Scientist: An arginine, flanked by a tyrosine, stands out in this site on an acylphosphatase from Oenococcus. The binder is an 81-residue minibinder with three helices.

The target sequence is: MSLSKKIKDLLHNQPPKTENQDDPAAAISGDGLVRFHLLFSGRVQQVGFRYEAQQLAITLKLTGWVKNLFNGQVEMEIQGQPEKIESLINQLSTVGWIRIDRVERQQLPVDRQEKQFIVTG

The starting design is: DRRRRRLRRLNERELRRAERELRRLGADVTVEEAERIFEETLARFERRARRRVPASPEAIEIFAGDLKDALLRTLWEVANQ

The two are predicted to dock like this:
Amino acid sequence: MSLSKKIKDLLHNQPPKTENQDDPAAAISGDGLVRFHLLFSGRVQQVGFRYEAQQLAITLKLTGWVKNLFNGQVEMEIQGQPEKIESLINQLSTVGWIRIDRVERQQLPVDRQEKQFIVTG
Amino acid sequence: DRRRRRLRRLNERELRRAERELRRLGADVTVEEAERIFEETLARFERRARRRVPASPEAIEIFAGDLKDALLRTLWEVANQ
């Protein structure tokens, strides 16, 4: 959606659309991989969160995506070894400009064809 | 990292400037006025980031996206306050 359309929609009291992904929780651990949907609340937008998450995911060999939500939260799906996912969350919480007040988590089925961690929005 | 800090500070400066302009216009802000402010703000951020910060094009694009998202939230607040 173009920037002009997003501006027009907002001025007509129509918030930008967000994609709903309601997946049932399922644990699939073929190669020790898990996948989570995460919602981060706090001072998480406009502080470089998505960039830091991407850099950490590359280093930790995690796949998934991250985007800013209109309500101020950051949404992420992340996949890989459980301890690496925890390391990513912990390291994000130590970045001086980022303040994570809450992480809401839901386990999802693994996507074995996913090869990258993508910043989207 | 020094590059990330510089991009973040540039983002904050541009956002504050655009916020003042949007708040001055208030709830009567027109589509044309908002588009001008957004386009000028994003173009200025990208130009200054490329010139002043030795960061990758991808890093600049991601931070520009953060700025755009913040501008949209500010516009919503101004239009509904």

How do they meet?

Colleague: All the structures and outcomes here are computed predictions, plausible but unconfirmed by measurement. The binder's third helix runs past that pair, target Arg50 and Tyr51, and on to target Asn68 and Phe70. Together with the second helix, it also meets a target helix bearing Leu3, Ile7, Leu10 and Leu11. The binder's first helix reaches target Glu52 and Trp97.

Scientist: What does the first trial, Arg8→Met + Phe63→Asn, do to the binder?

Colleague: It scores far below the start. Arg8, in the first helix, originally rests against target Trp97, and Phe63, in the third, covers target Gly48 and Tyr51. The variant cannot be placed reliably. A small polar asparagine may be a poor substitute for the ring, but either change could be responsible.

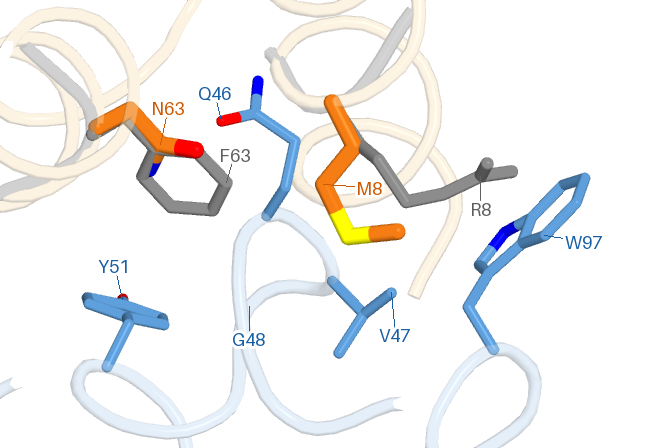
Arg8→Met + Phe63→Asn, with old side chains gray, new ones orange, and target residues including Gly48, Tyr51 and Trp97 blue. Only one of the repeated predictions is pictured each time, with dashes for its possible hydrogen bonds; a bond that most other predictions lack is treated as absent in the text.

Scientist: And Val29→Tyr + Val31→Ile?

Colleague: That is predicted to destabilize the complex greatly. In a binder loop, Tyr29 lies against target Leu11, which the valine only grazes. Position 31, in the second helix, shifts from target Leu11 to Lys8, and binder Asp69 gains a salt bridge to target Arg50. These contacts don't explain the loss.

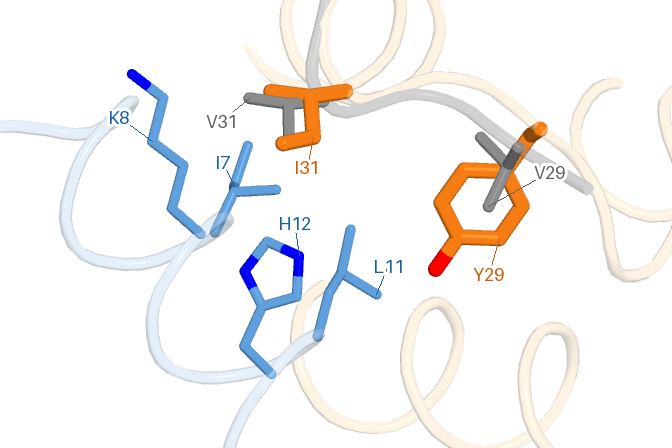
Val29→Tyr + Val31→Ile, with target Ile7, Lys8, Leu11 and His12.

Scientist: How does Glu12→Lys + Leu42→Phe fare?

Colleague: It scores far below the start, with no dependable binding arrangement. Glu12, in the first helix, has no lasting contact, and Leu42, in the second, just brushes target Leu3. So little contact leaves the cause unclear.

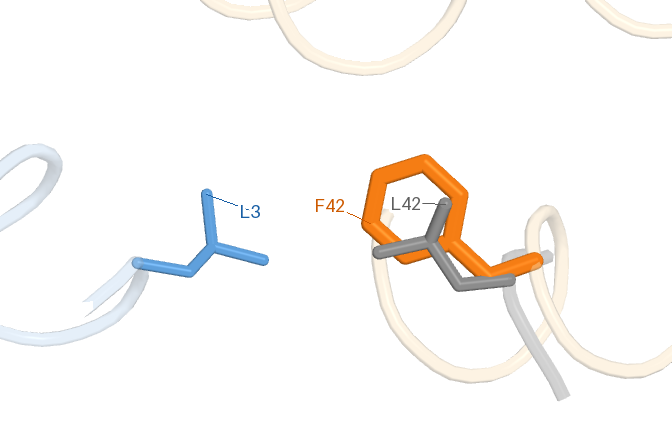
Leu42→Phe beside target Leu3.

Scientist: What about Arg73→Glu alone?

Colleague: The prediction is a large destabilization. Arg73, in the third helix, lies against target Phe70, and with glutamate the binder's position becomes uncertain. Arginine's flat, positive end suits an aromatic ring, and a shorter, negative side chain probably cannot replace it.

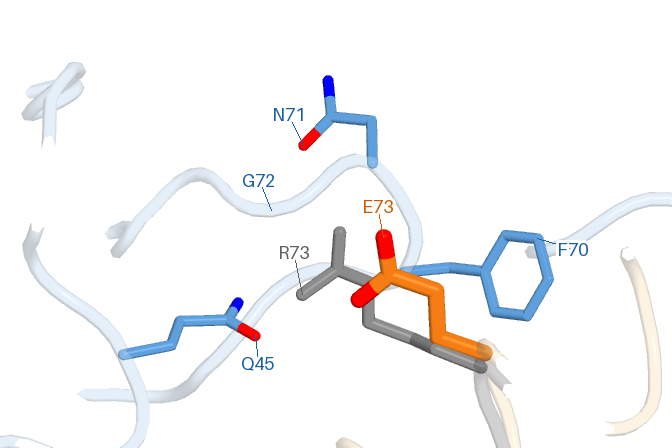
Arg73→Glu, with target Gln45, Phe70 and Asn71.

Scientist: What happens with Asp66→Met?

Colleague: It scores far below the start. From the third helix, Asp66 makes a salt bridge to target Arg50 and a hydrogen bond to target Asn68. Methionine has neither the charge nor the oxygens for that job, which likely explains why no convincing complex emerges.

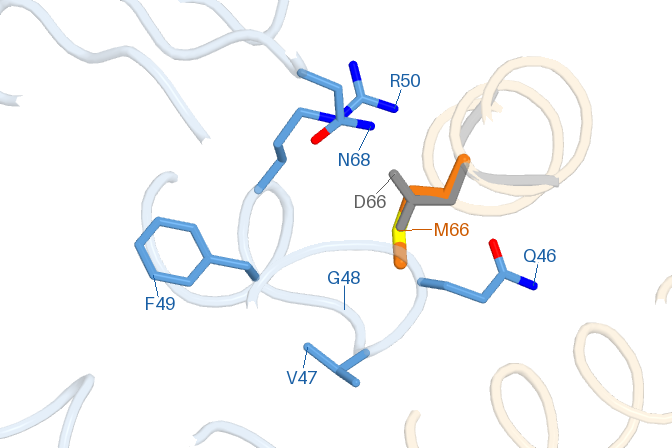
Asp66→Met laid onto the earlier design's pose, with target Gln46, Arg50 and Asn68.

Scientist: And Phe38→Trp + Ala59→Leu?

Colleague: Together they are predicted to destabilize the complex severely. Phe38, in the second helix, contacts target Leu3 and Ile7, while Ala59, in the third, sits against target Tyr51. The variant has no trustworthy placement. Both replacements are hydrophobic but larger, so crowding at either spot is plausible.

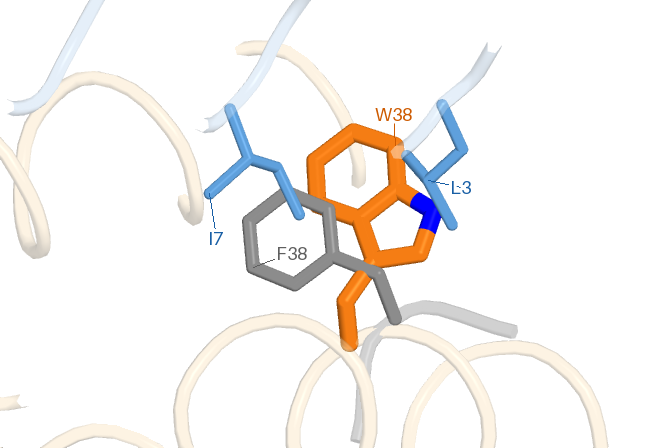
Phe38→Trp beside target Leu3 and Ile7.

Scientist: Where does Glu58→Pro + Leu75→His land?

Colleague: It scores far below the start, and its docking is unresolved. Both positions are in the third helix, where Glu58 hydrogen-bonds to target Gln54 and Leu75 covers target Ile7 and Leu11. Proline might disturb the helix, or polar histidine might suit that greasy patch poorly.

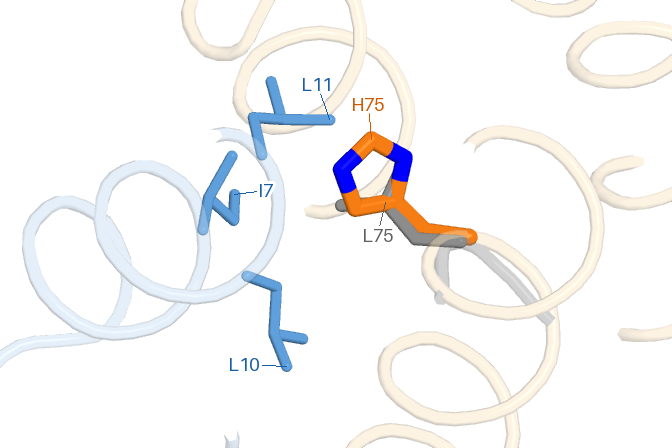
Leu75→His laid onto the earlier design's pose, with target Ile7, Leu10 and Leu11.

Scientist: What about Phe63→Met + Leu75→Val?

Colleague: It scores about level with the start, which remains the best design so far. Met63 only skims target Gly48 and gives up the ring's contact with Tyr51, while Val75 has no steady hold on target Ile7 or Leu11. Both positions apparently tolerate less contact, perhaps because they stay hydrophobic.

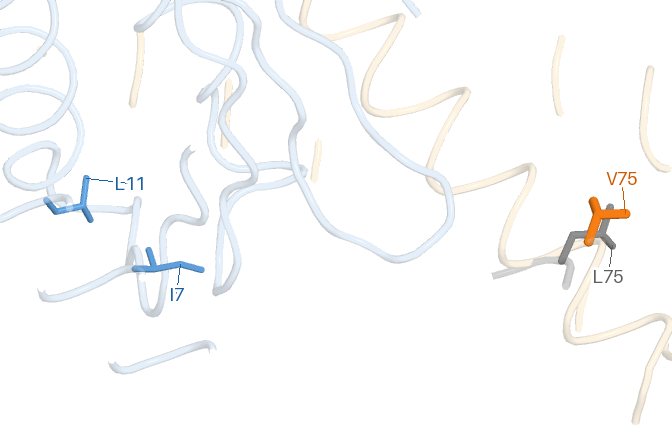
Leu75→Val beside target Ile7 and Leu11.

Scientist: And Lys68→Glu?

Colleague: That scores above the start and becomes the best design so far. Lys68, in the third helix, touches target Leu3 but puts a positive charge near target Lys6. Glutamate keeps the Leu3 contact and forms a salt bridge with Lys6. Turning repulsion into attraction is the likely benefit, and Glu68 is carried forward.

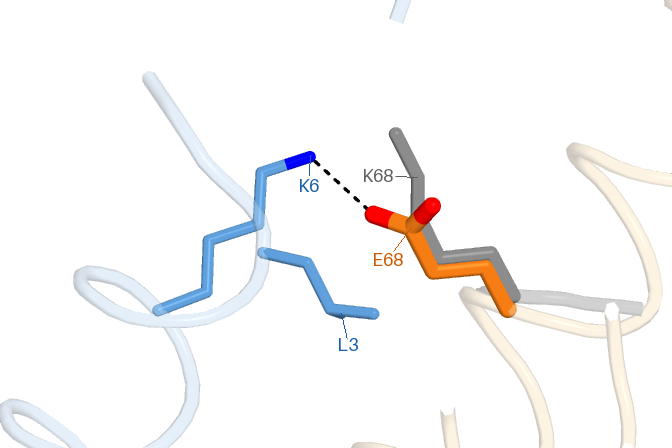
Lys68→Glu beside target Leu3 and Lys6.

Scientist: On that background, what does Glu58→Asn + Leu75→Gly do?

Colleague: It is predicted to destabilize the complex. Asn58 preserves the hydrogen bond to target Gln54, but Gly75 loses target Ile7 and scarcely reaches Leu11. Binder Val31 and Ala34 pick up Ile7, while binder Leu15 loses target Gln46 and binder Glu35 loses its hydrogen bond to target Ser4. Glycine removes a hydrophobic side chain and tends to loosen helices, making it a suspect, though it isn't tested alone.

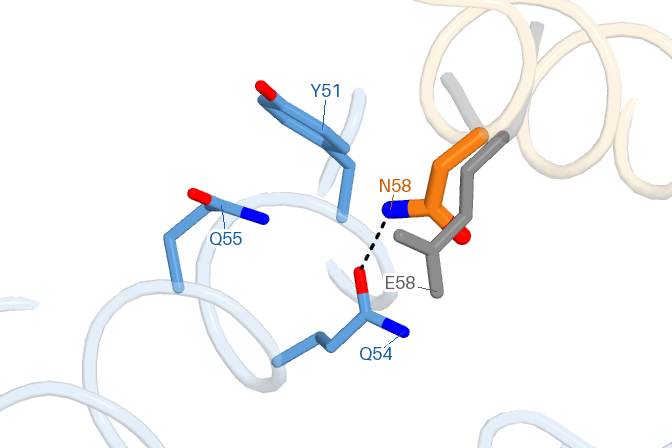
Glu58→Asn, with target Tyr51, Gln54 and Gln55.

Scientist: How about Glu58→His + Leu67→Asn?

Colleague: It scores far below the best design so far, with no reliable fit. Beforehand, Glu58 bonds to target Gln54, and Leu67, also in the third helix, only grazes target Gln46. That bond may be lost, or the leucine may support the binder's own fold. The contacts cannot decide.

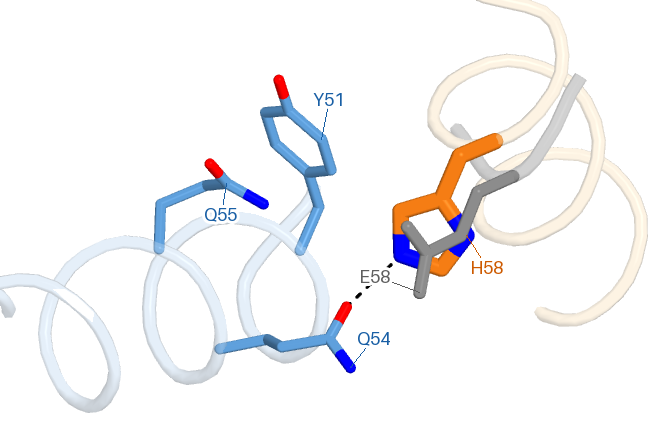
Glu58→His, with target Tyr51, Gln54 and Gln55.

Scientist: And Val31→Met + Glu35→Ala?

Colleague: This pair scores below the best design so far. Met31 touches target Lys8 and Leu11, as the valine now does. Along the same helix, Glu35 hydrogen-bonds to target Ser4 and leans on Ile7, whereas alanine keeps only a faint touch of Ile7. That loss could account for the result, although methionine's bulk may contribute.

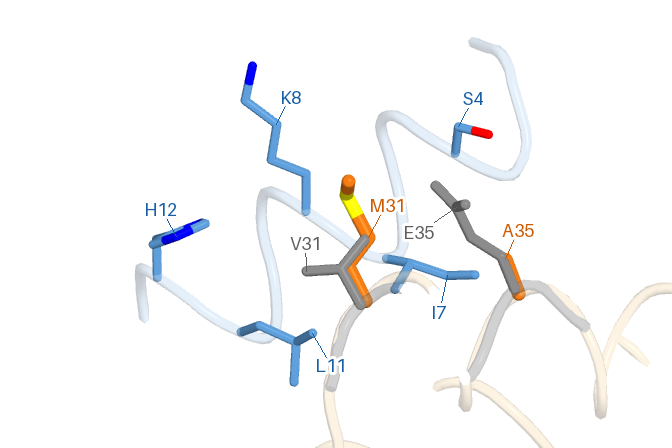
Val31→Met + Glu35→Ala, with target Ser4, Ile7, Lys8 and Leu11.

Scientist: What comes of Thr30→Phe?

Colleague: It is predicted to destabilize the complex sharply. Thr30 is a loop residue with only a glancing contact to target Leu11, and the variant cannot be positioned with confidence. That contact explains little, though a bulky ring might distort the loop leading into the second helix.

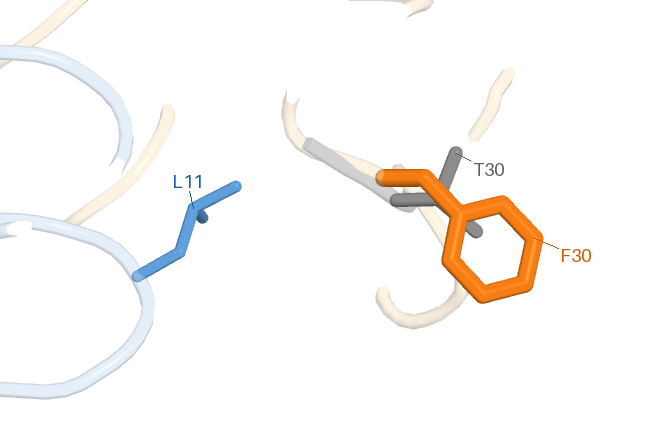
Thr30→Phe laid onto the earlier design's pose, with target Leu11.

Scientist: And Ala59→Ile?

Colleague: It scores far below the best design so far. Alanine's methyl group sits against target Tyr51, and isoleucine leaves no clear binding geometry. The earlier pair containing leucine here fares similarly, so I infer that there is room only for something small.

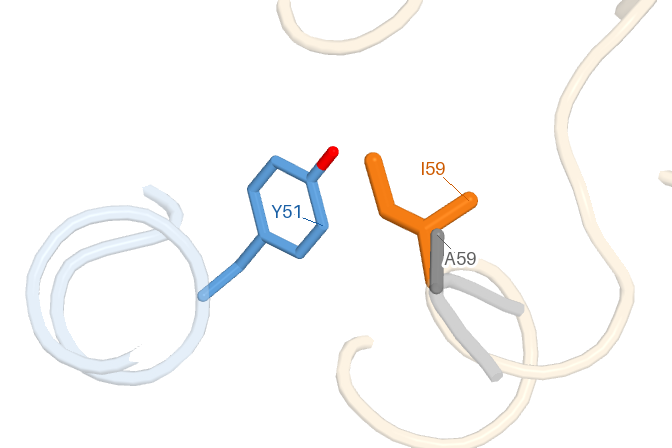
Ala59→Ile beside target Tyr51.

Scientist: What does Asp66→Arg do?

Colleague: Strong destabilization is predicted. The aspartate's partners are target Arg50 and Asn68, and the variant has no settled placement against them. Arginine would bring like charges together, but uncharged methionine also does badly, so losing the short, acidic side chain is probably the shared problem.

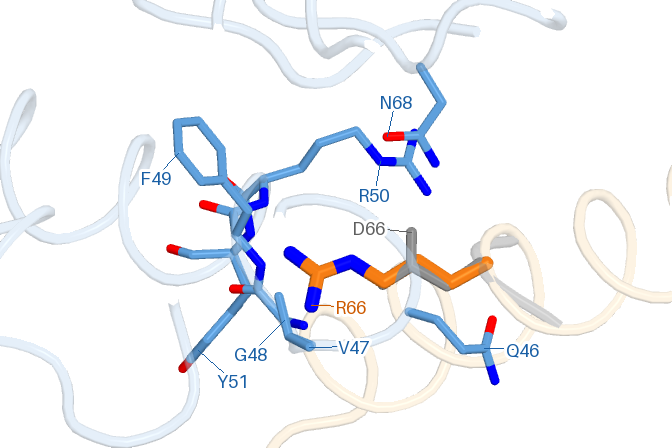
Asp66→Arg laid onto the earlier design's pose, with target Arg50, Tyr51 and Asn68.

Scientist: How does Arg4→Leu + Val31→Ala fare?

Colleague: It scores above the best design so far, and both changes are kept alongside Glu68. In the first helix, Leu4 retains arginine's contact with target Tyr51 but gives up Glu52, salt bridge included. Ala31 only brushes target Ile7, Lys8 and Leu11, where valine presses on the latter two. Lost contacts don't explain a gain. Leucine may suit the tyrosine ring, or alanine may let the helices settle more comfortably.

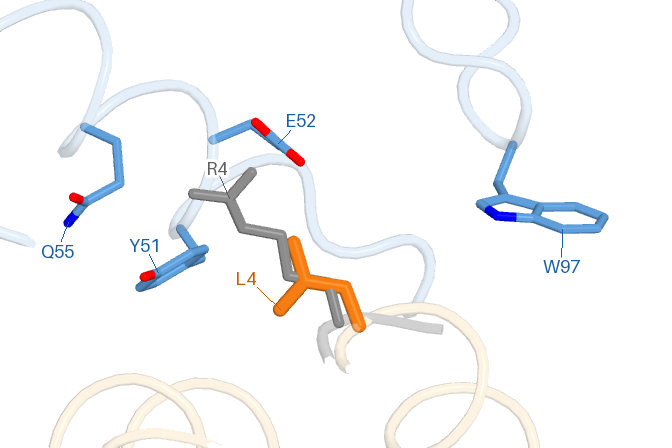
Arg4→Leu, with target Tyr51, Glu52 and Trp97.

Scientist: And Arg8→Ile + Phe38→Ile?

Colleague: These are predicted to stabilize the complex further, and both are carried forward. Ile8 meets target Val47 and Trp97, as the arginine does by this stage. Ile38 keeps the ring's partners, target Leu3 and Ile7, and binder Ala34 gains contact with Ile7. Position 8 may prefer an uncharged side chain among those nonpolar neighbours, and a smaller residue at 38 may allow a closer approach. Neither can be credited alone.

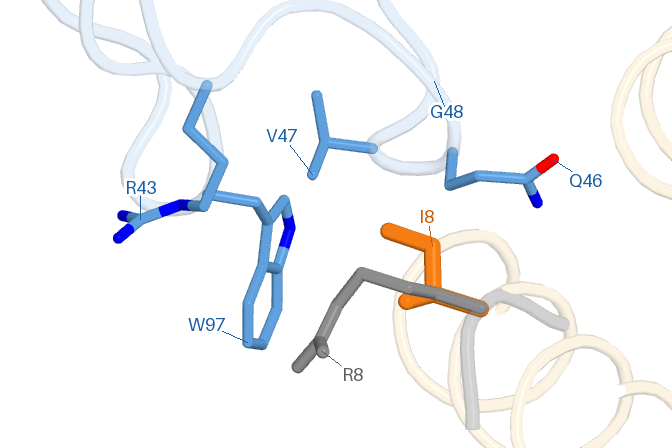
Arg8→Ile, with target Arg43, Val47 and Trp97.

Scientist: What about Glu58→Arg + Leu75→Val?

Colleague: It scores about the same as the best design so far, so neither change is kept. Arg58 still hydrogen-bonds to target Gln54 and adds contact with Tyr51, while Val75 holds target Leu11 but loses Ile7. Binder Leu72 gains target Leu3, and binder Arg73 gains a hydrogen bond to the backbone of target Phe70. Meanwhile, binder Phe63 and Ala70 lose target Tyr51 and Gln46, respectively. The gains and losses may simply cancel.

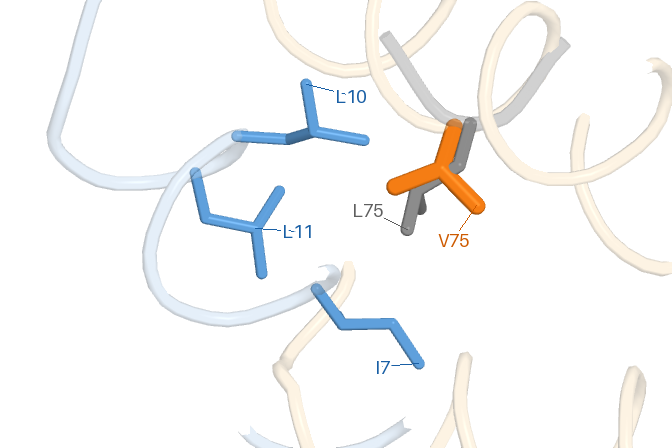
Leu75→Val, with target Ile7, Leu10 and Leu11.

Scientist: Which design is best overall?

Colleague: The one carrying Arg4→Leu + Arg8→Ile + Val31→Ala + Phe38→Ile + Lys68→Glu. It scores far above the start, and its interface is predicted with confidence.

Its sequence is: DRRLRRLIRLNERELRRAERELRRLGADVTAEEAERIIEETLARFERRARRRVPASPEAIEIFAGDLEDALLRTLWEVANQ

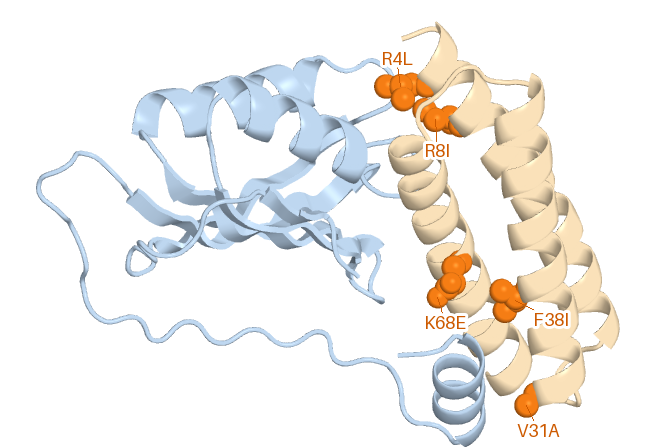
The whole final complex, with the target pale blue, the binder pale orange, and side chains that differ from the start as orange spheres.

Scientist: So what does this target want from a binder?

Colleague: The predictions favor a third helix with well-placed charges: aspartate at 66 for target Arg50 and Asn68, glutamate at 68 for target Lys6, and arginine at 73 against target Phe70. They also favor little alanine at 59 against target Tyr51. Single changes support each of these.

With less certainty, because the changes come in pairs, they favor aliphatic side chains on the other helices: leucine at 4 for target Tyr51, isoleucine at 8 for target Val47 and Trp97, isoleucine at 38 for target Leu3 and Ile7, and alanine at 31. Binder positions 63 and 75 seem best kept hydrophobic, while 58 can apparently carry either charge and still bond to target Gln54. Binder Ile62, Asp69, Leu72 and Trp76 also carry the modelled interface, though no trial varies them.

Scientist: And what should a design avoid?

Colleague: The predictions argue against removing the acid at binder position 66, putting a positive charge at 68 or a negative one at 73, and adding bulk at 59 or in the loop at 30. More tentatively, they disfavor larger residues at 31 and 38, polar ones at 63 and 75, and glycine at 75.